Student: The target, a TlpA disulfide reductase family protein from Xanthocytophaga flavus, has a strand leucine that the nanobody meets with both side chains and backbone. Here are the sequences, each numbered consecutively rather than by an antibody scheme.

Target: MAPDFVQSDTAGRQVHLSDFKGKYVLVDFWASWCSPCRQESPYLVKAYQQFKNKNFTILSISLDKNATNWQKAITADKLTWTHVSDLNFWKNAVAVQYSVDSIPFNLLLDPAGKIIALNLRTDAIEETLKAVLK

Starting nanobody: QVQLQESGGGLVQAGGSLRLSCAASGRTYILLLTAWFRQTPGKEREFVAAITRRDGAKLYADSVKGRLTISRGNAKNTVSLQMNVLKPDDTAVYYCAASELATITDPDYWGQGTQVTVSS

Here is the predicted structure of the unmutated complex.
Amino acid sequence: MAPDFVQSDTAGRQVHLSDFKGKYVLVDFWASWCSPCRQESPYLVKAYQQFKNKNFTILSISLDKNATNWQKAITADKLTWTHVSDLNFWKNAVAVQYSVDSIPFNLLLDPAGKIIALNLRTDAIEETLKAVLK
Amino acid sequence: QVQLQESGGGLVQAGGSLRLSCAASGRTYILLLTAWFRQTPGKEREFVAAITRRDGAKLYADSVKGRLTISRGNAKNTVSLQMNVLKPDDTAVYYCAASELATITDPDYWGQGTQVTVSS
Repeated sequence: MAPDFVQSDTAGRQVHLSDFKGKYVLVDFWASWCSPCRQESPYLVKAYQQFKNKNFTILSISLDKNATNWQKAITADKLTWTHVSDLNFWKNAVAVQYSVDSIPFNLLLDPAGKIIALNLRTDAIEETLKAVLK
Repeated sequence: QVQLQESGGGLVQAGGSLRLSCAASGRTYILLLTAWFRQTPGKEREFVAAITRRDGAKLYADSVKGRLTISRGNAKNTVSLQMNVLKPDDTAVYYCAASELATITDPDYWGQGTQVTVSS
């Protein structure tokens, strides 16, 4: 089971992981300054657009320190799902809680919050979601 | 095809350590994830730990955090499970499993299992 957490979205609203129970969730750790993360953005966008209406969403946790850079990257890369951060760089409380020491990193959760896949990259994102989502 | 072979199981006293190894052979380059599961008689297989091939990302079951460590082994196409501070509850058959996807549910390949017995 994935541990619950809370962080603020870009508008300052609190978002809990438990708010997403009932959906498949890709929990994504990234940052605007992370070049490999930015290279994954098109794959995440493709998967989101293809599966968002099939009981699936993405929750991205940013290790940014600067809110402006964070928001600009979301817009530039067309990351139109829920984004949260505490703007503490590598001391991001969720990144510490999940022992994330390298980004990009992600976990796929089922509707009960159970971790069912680890660190999907590039075309494996779409391939895995096709296999899991019916 | 991929074949998986576990080794390193045995009898150990509580508080002791064991190192399990999983050797993969065949078309190993198609694998994205290797995992360890365990099973006690009369229960379903339980996830223990996983490691991804590409970047070595790791995941552990809550019941084993801080005591068990998954890593790439010294030999090519091997994965190790270092098991420390063993408890009688850790007694089980340990299976190596692997997936062509990065999923930990419904692995594509399984080893034959290795028995770990922890006595008090």

How does the binder sit around that leucine?

Tutor: All structures and outcomes here are computed predictions, with nothing measured in a lab. The leucine is the target's Leu118, and the binder's Thr52 and Leu59 in CDR2 rest against it. In CDR3, Ala102 and Ile104 form backbone hydrogen bonds with target Leu118 and Ile116, respectively.

Student: What does T34V+D55Y+T103I do?

Tutor: Computed binding goes up, and this becomes the parent sequence. In CDR2, Asp55 had a salt bridge to target Arg121 and a hydrogen bond to Asn119; Tyr55 instead lies against the arginine. In CDR3, Ile103 settles onto target Thr128, which threonine only grazed. Binder position 34 makes no steady contact. Nonpolar packing may suit this surface, but no single substitution can take the credit.

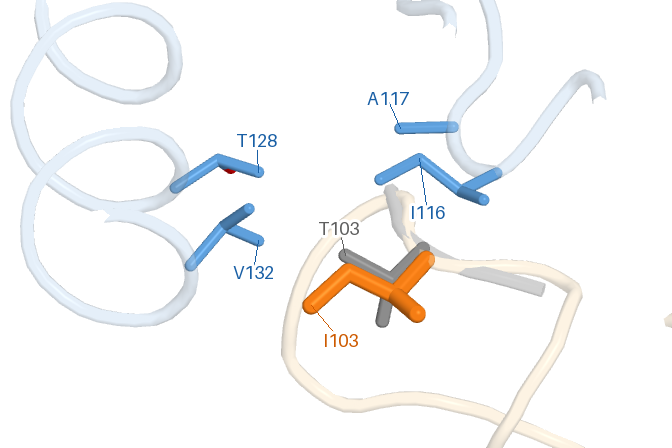
T103I beside target Ile116, Ala117, Thr128 and Val132, with the old side chain gray, the new one orange and the target's residues blue. The close-ups each come from a single predicted structure, whose polar contacts are dashed; the text goes by what most predictions agree on, which may be fewer bonds.

Student: And L32V+Y55A+K58R?

Tutor: The variant is expected to be a much weaker binder. Ala55 loses the contact with target Arg121 and only brushes Asn119. Binder positions 32 and 58 are marginal contacts to begin with, so the missing ring is the likeliest cause.

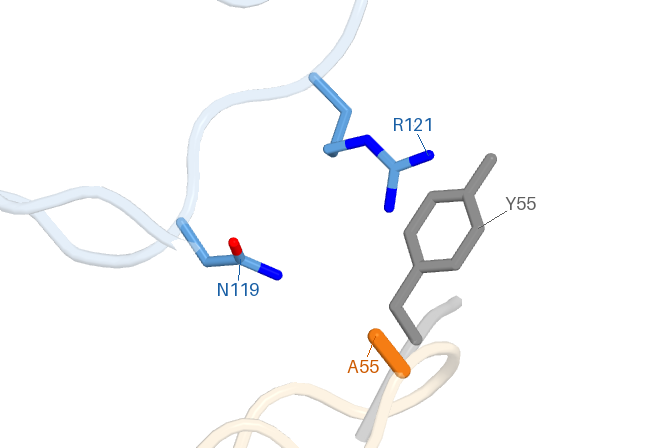
Y55A near target Asn119 and Arg121.

Student: What about L32I+I103W?

Tutor: Computed binding goes down sharply. Trp103 reaches the target's Ile116, Thr128, Ala131 and Val132, and binder Lys65 gains a hydrogen bond to the backbone of target Gln97. But binder Ile104 stops packing against Ile116, and position 32 loses its faint touch on target Ala124. The bulky ring may displace its neighbor.

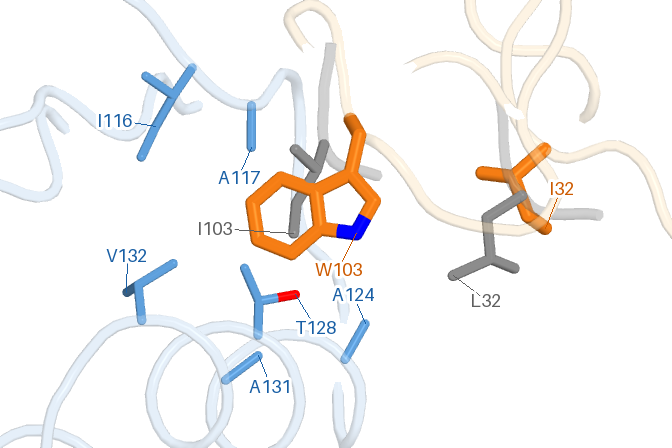
I103W and L32I, with target Ile116, Ala124, Thr128, Ala131 and Val132.

Student: How does I30K+L101Y fare?

Tutor: It is expected to be a weaker binder. Position 30 in CDR1 has no steady contact either way. In CDR3, Leu101 skims the target's helical Glu127, Thr128 and Ala131, and tyrosine skims just the first two. Such small differences hardly explain the loss.

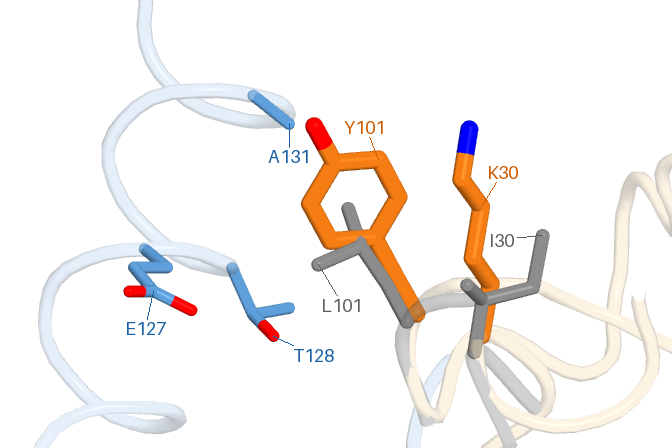
L101Y and I30K, with target Glu127, Thr128 and Ala131.

Student: What happens with A57N+L59Y+L101W?

Tutor: Computed binding goes far down, and no reliable placement emerges. In the parent sequence, Ala57 nestles against target Phe105 and Asn119, and Leu59 against Ile115 and Leu118. All three substitutions add bulk, so crowding is possible, though there are no new contacts to inspect.

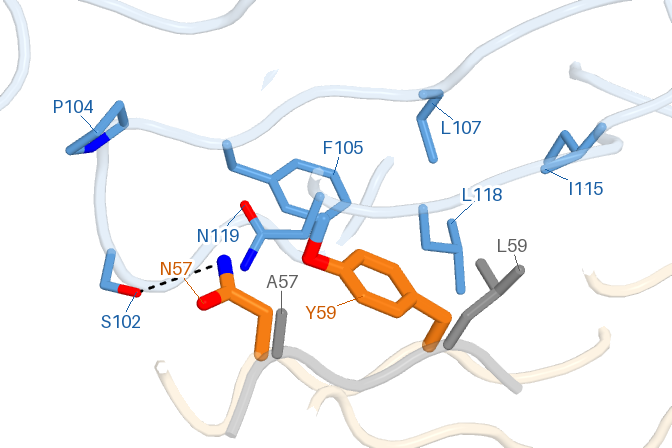
A57N and L59Y, with target Phe105, Ile115, Leu118 and Asn119.

Student: And I103V+I104L?

Tutor: Conservative as they look, they give a much weaker predicted binder. The shorter Val103 only grazes target Thr128. Leu104 keeps the backbone bond and packing with target Ile116 but loses isoleucine's contact with Leu118. Length and branching seem to matter as well as hydrophobicity.

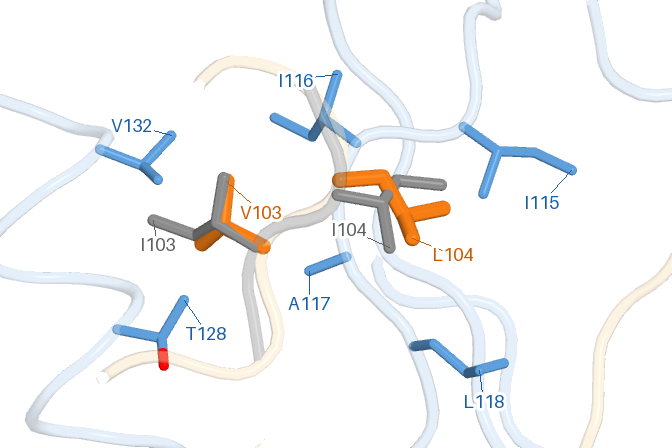
I104L and I103V, with target Ile116, Leu118 and Thr128.

Student: What comes of Y55V+L59Q?

Tutor: A large drop in computed binding, with the complex left uncertain. The binder gives up the ring beside target Arg121 and puts a polar amide where leucine met target Ile115 and Leu118. Either could be costly.

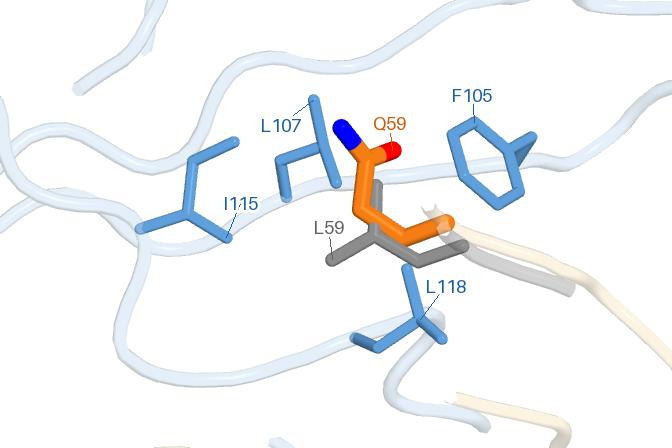
L59Q among target Phe105, Leu107, Ile115 and Leu118.

Student: How about A50V+I103L?

Tutor: This is expected to be a far weaker binder. Val50 in CDR2 presses on target Leu118, which alanine scarcely reached, and Leu103 adds target Val132 to its Thr128 contact. However, binder Leu33 and Leu59 both lose Leu118, and Ala102 loses its backbone bond to it. Valine may be wedging that strand away.

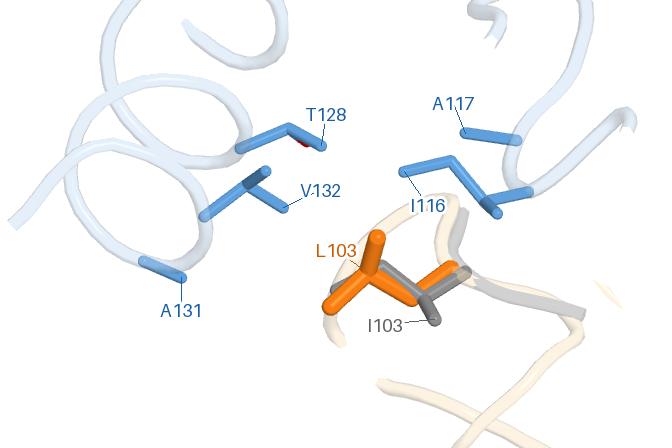
I103L near target Ile116, Thr128 and Val132.

Student: What about L59Y+I103L?

Tutor: Computed binding goes down steeply. Tyr59 keeps the target's Ile115 and Leu118 and adds Leu107, while Leu103 stays on Thr128. The contacts do not account for this result.

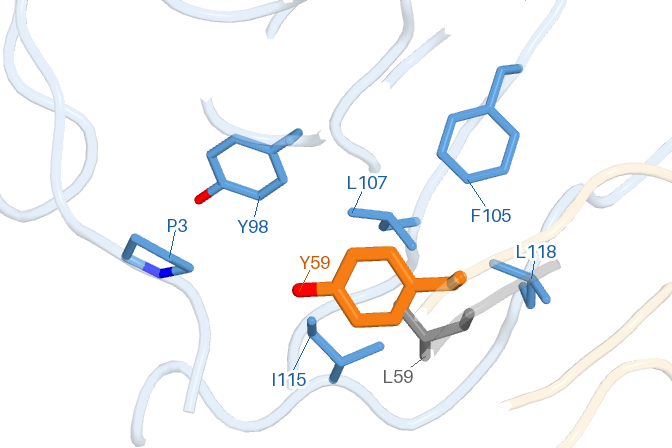
L59Y beside target Leu107, Ile115 and Leu118.

Student: And T52N+Y55Q+T105D?

Tutor: The prediction is for a much weaker binder. Asn52 trades packing against target Leu118 for hydrogen bonds to the backbone of Leu118 and Asn119. Gln55 still lies along target Arg121, and Asp105 in CDR3 along target Ile116. Polar groups pay to shed water, and a charge beside isoleucine probably recovers little of that cost.

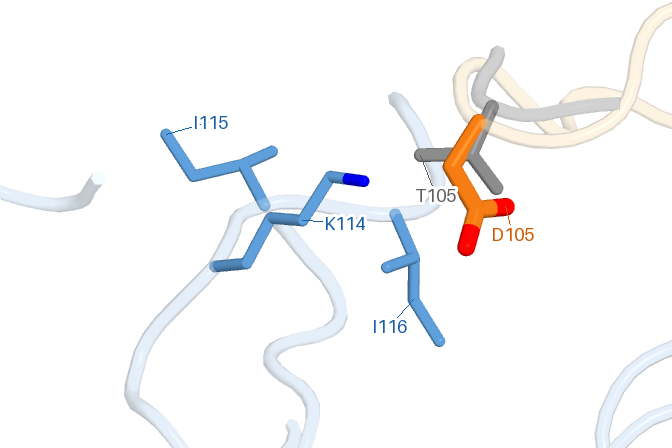
T105D near target Lys114, Ile115 and Ile116.

Student: What does L33V+K58I+L101Q bring?

Tutor: Computed binding goes down heavily, and the binder finds no convincing position. Of the three original side chains, only Leu33 in CDR1 sits firmly against the target, at Leu118. Valine may be too short to do so, but that is conjecture.

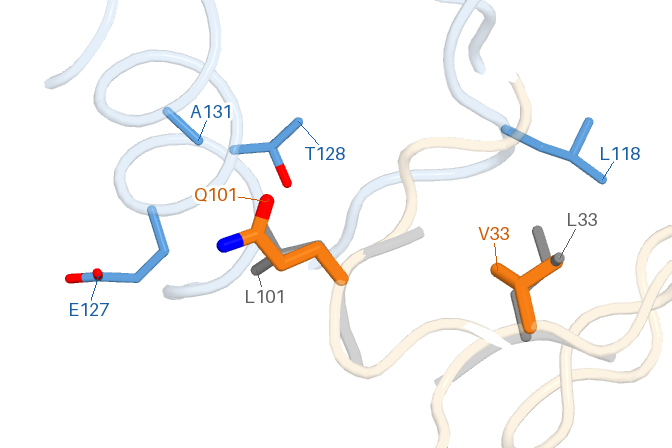
L101Q and L33V, with target Leu118, Glu127, Thr128 and Ala131.

Student: How does L33Y+Y55H turn out?

Tutor: It is expected to be a far weaker binder. Tyr33 loses leucine's hold on target Leu118, perhaps because the ring fits poorly. His55 still meets target Arg121, though with a smaller, more polar face.

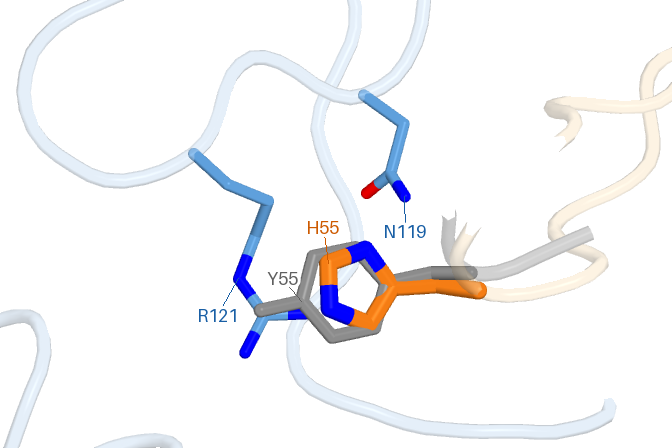
Y55H beside target Asn119 and Arg121.

Student: And I103L+I104D?

Tutor: Computed binding goes down greatly, leaving no trustworthy arrangement. Aspartate replaces the binder isoleucine that covered target Ile116 and Leu118, and burying a charge there is probably unfavorable. Leu103 may contribute, since both earlier rounds containing it also lose ground.

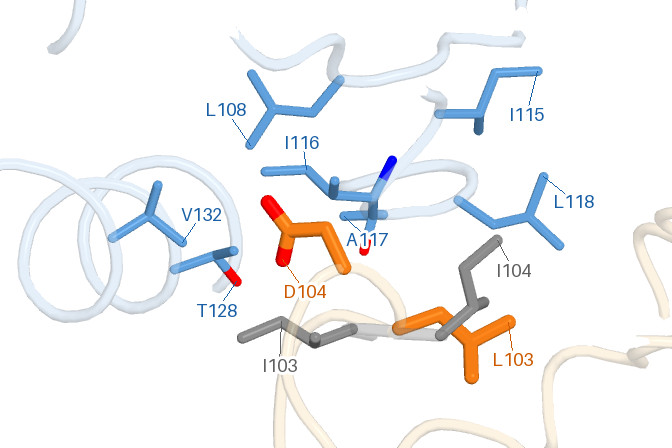
I104D and I103L laid onto the parent sequence's pose, with target Ile116, Leu118 and Thr128.

Student: What happens with A102P+T105V?

Tutor: The variant is expected to be a stronger binder and becomes the parent sequence. Pro102 keeps the backbone bond to target Leu118 and adds packing against Leu120 and Ala124; its ring may also stiffen CDR3. Val105 stays against target Ile116, with a methyl replacing threonine's hydroxyl. Both plausibly suit nonpolar surroundings, but their effects cannot be separated.

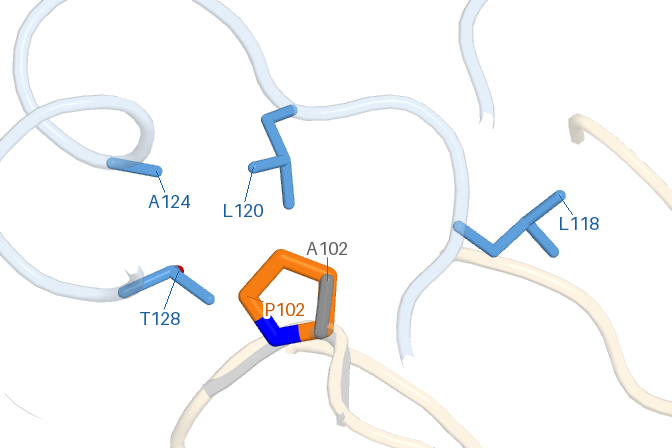
A102P with target Leu118, Leu120, Ala124 and Thr128.

Student: What about L32A+R54K?

Tutor: Computed binding goes up, so these substitutions join the parent sequence. Binder position 32 has no steady contact before or after, and Lys54 in CDR2 gives up arginine's light touch on target Thr122. The contacts leave the gain unexplained.

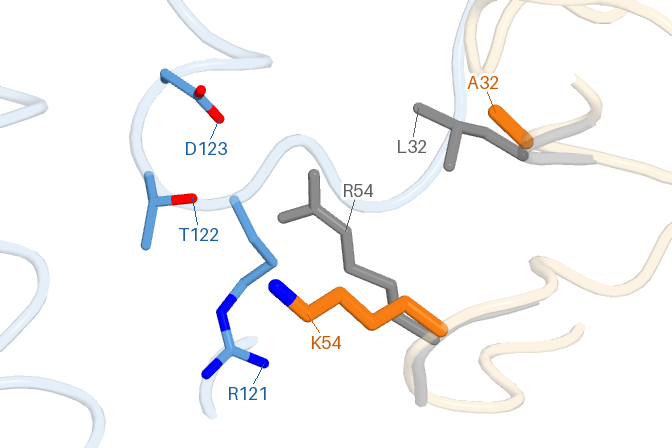
R54K and L32A, with target Arg121, Thr122 and Asp123.

Student: And Y55N+L101T?

Tutor: That is expected to be a much weaker binder. Asn55 only brushes target Asn119 and Arg121, and Thr101 loses touch with the target helix. Binder Lys65 again bonds to the backbone of target Gln97, apparently without making up for the lost packing.

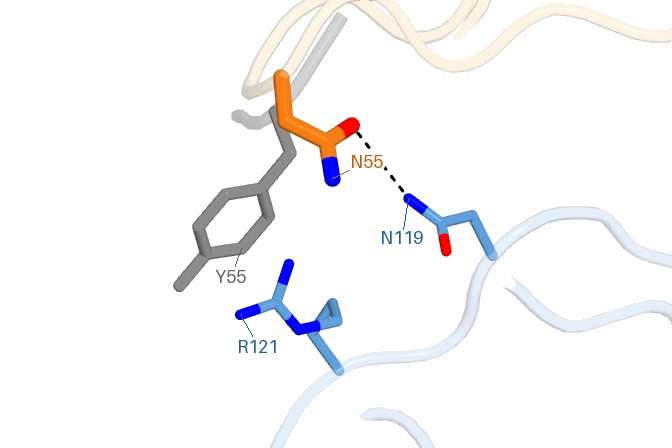
Y55N near target Asn119 and Arg121.

Student: Which design comes out best overall?

Tutor: The one carrying L32A+T34V+R54K+D55Y+A102P+T103I+T105V. It is expected to be a much stronger binder than the start, and its interface is predicted with confidence.

Final nanobody: QVQLQESGGGLVQAGGSLRLSCAASGRTYILALVAWFRQTPGKEREFVAAITRKYGAKLYADSVKGRLTISRGNAKNTVSLQMNVLKPDDTAVYYCAASELPIIVDPDYWGQGTQVTVSS

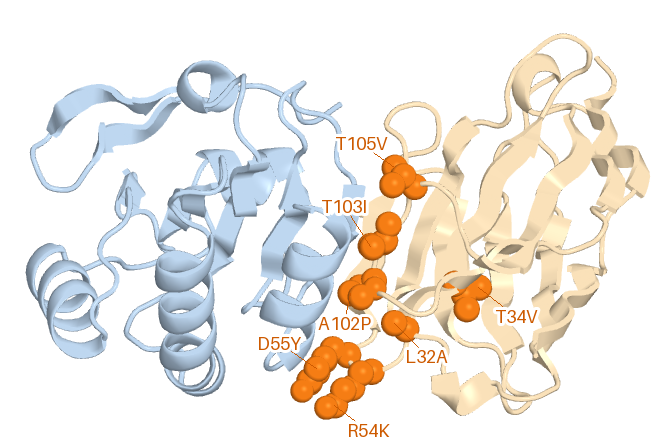
The whole final complex, with the target pale blue, the binder pale orange and side chains that differ from the start as orange spheres.

Student: So what does this target want from a binder?

Tutor: The predictions favor a close, largely nonpolar fit along the target's stretch from Ile115 to Leu118, held by backbone hydrogen bonds from binder positions 102 and 104. The binder's Leu33, Thr52 and Leu59 surround target Leu118, with small alanines at 50 and 57. In CDR3, the favored pattern is proline at 102 against target Leu120, isoleucine at 103 against Thr128, and isoleucine at 104 and valine at 105 against Ile116. At binder position 55, they favor tyrosine against target Arg121.

They disfavor polar or charged replacements at the binder's nonpolar contacts, extra bulk at 50, 57, 59 or 103, smaller side chains at 55, and even leucine in place of the two CDR3 isoleucines. Every round combines substitutions, so these preferences are inferences, but added contacts alone do not assure better computed binding, especially when they cost the hold on target Ile116 or Leu118.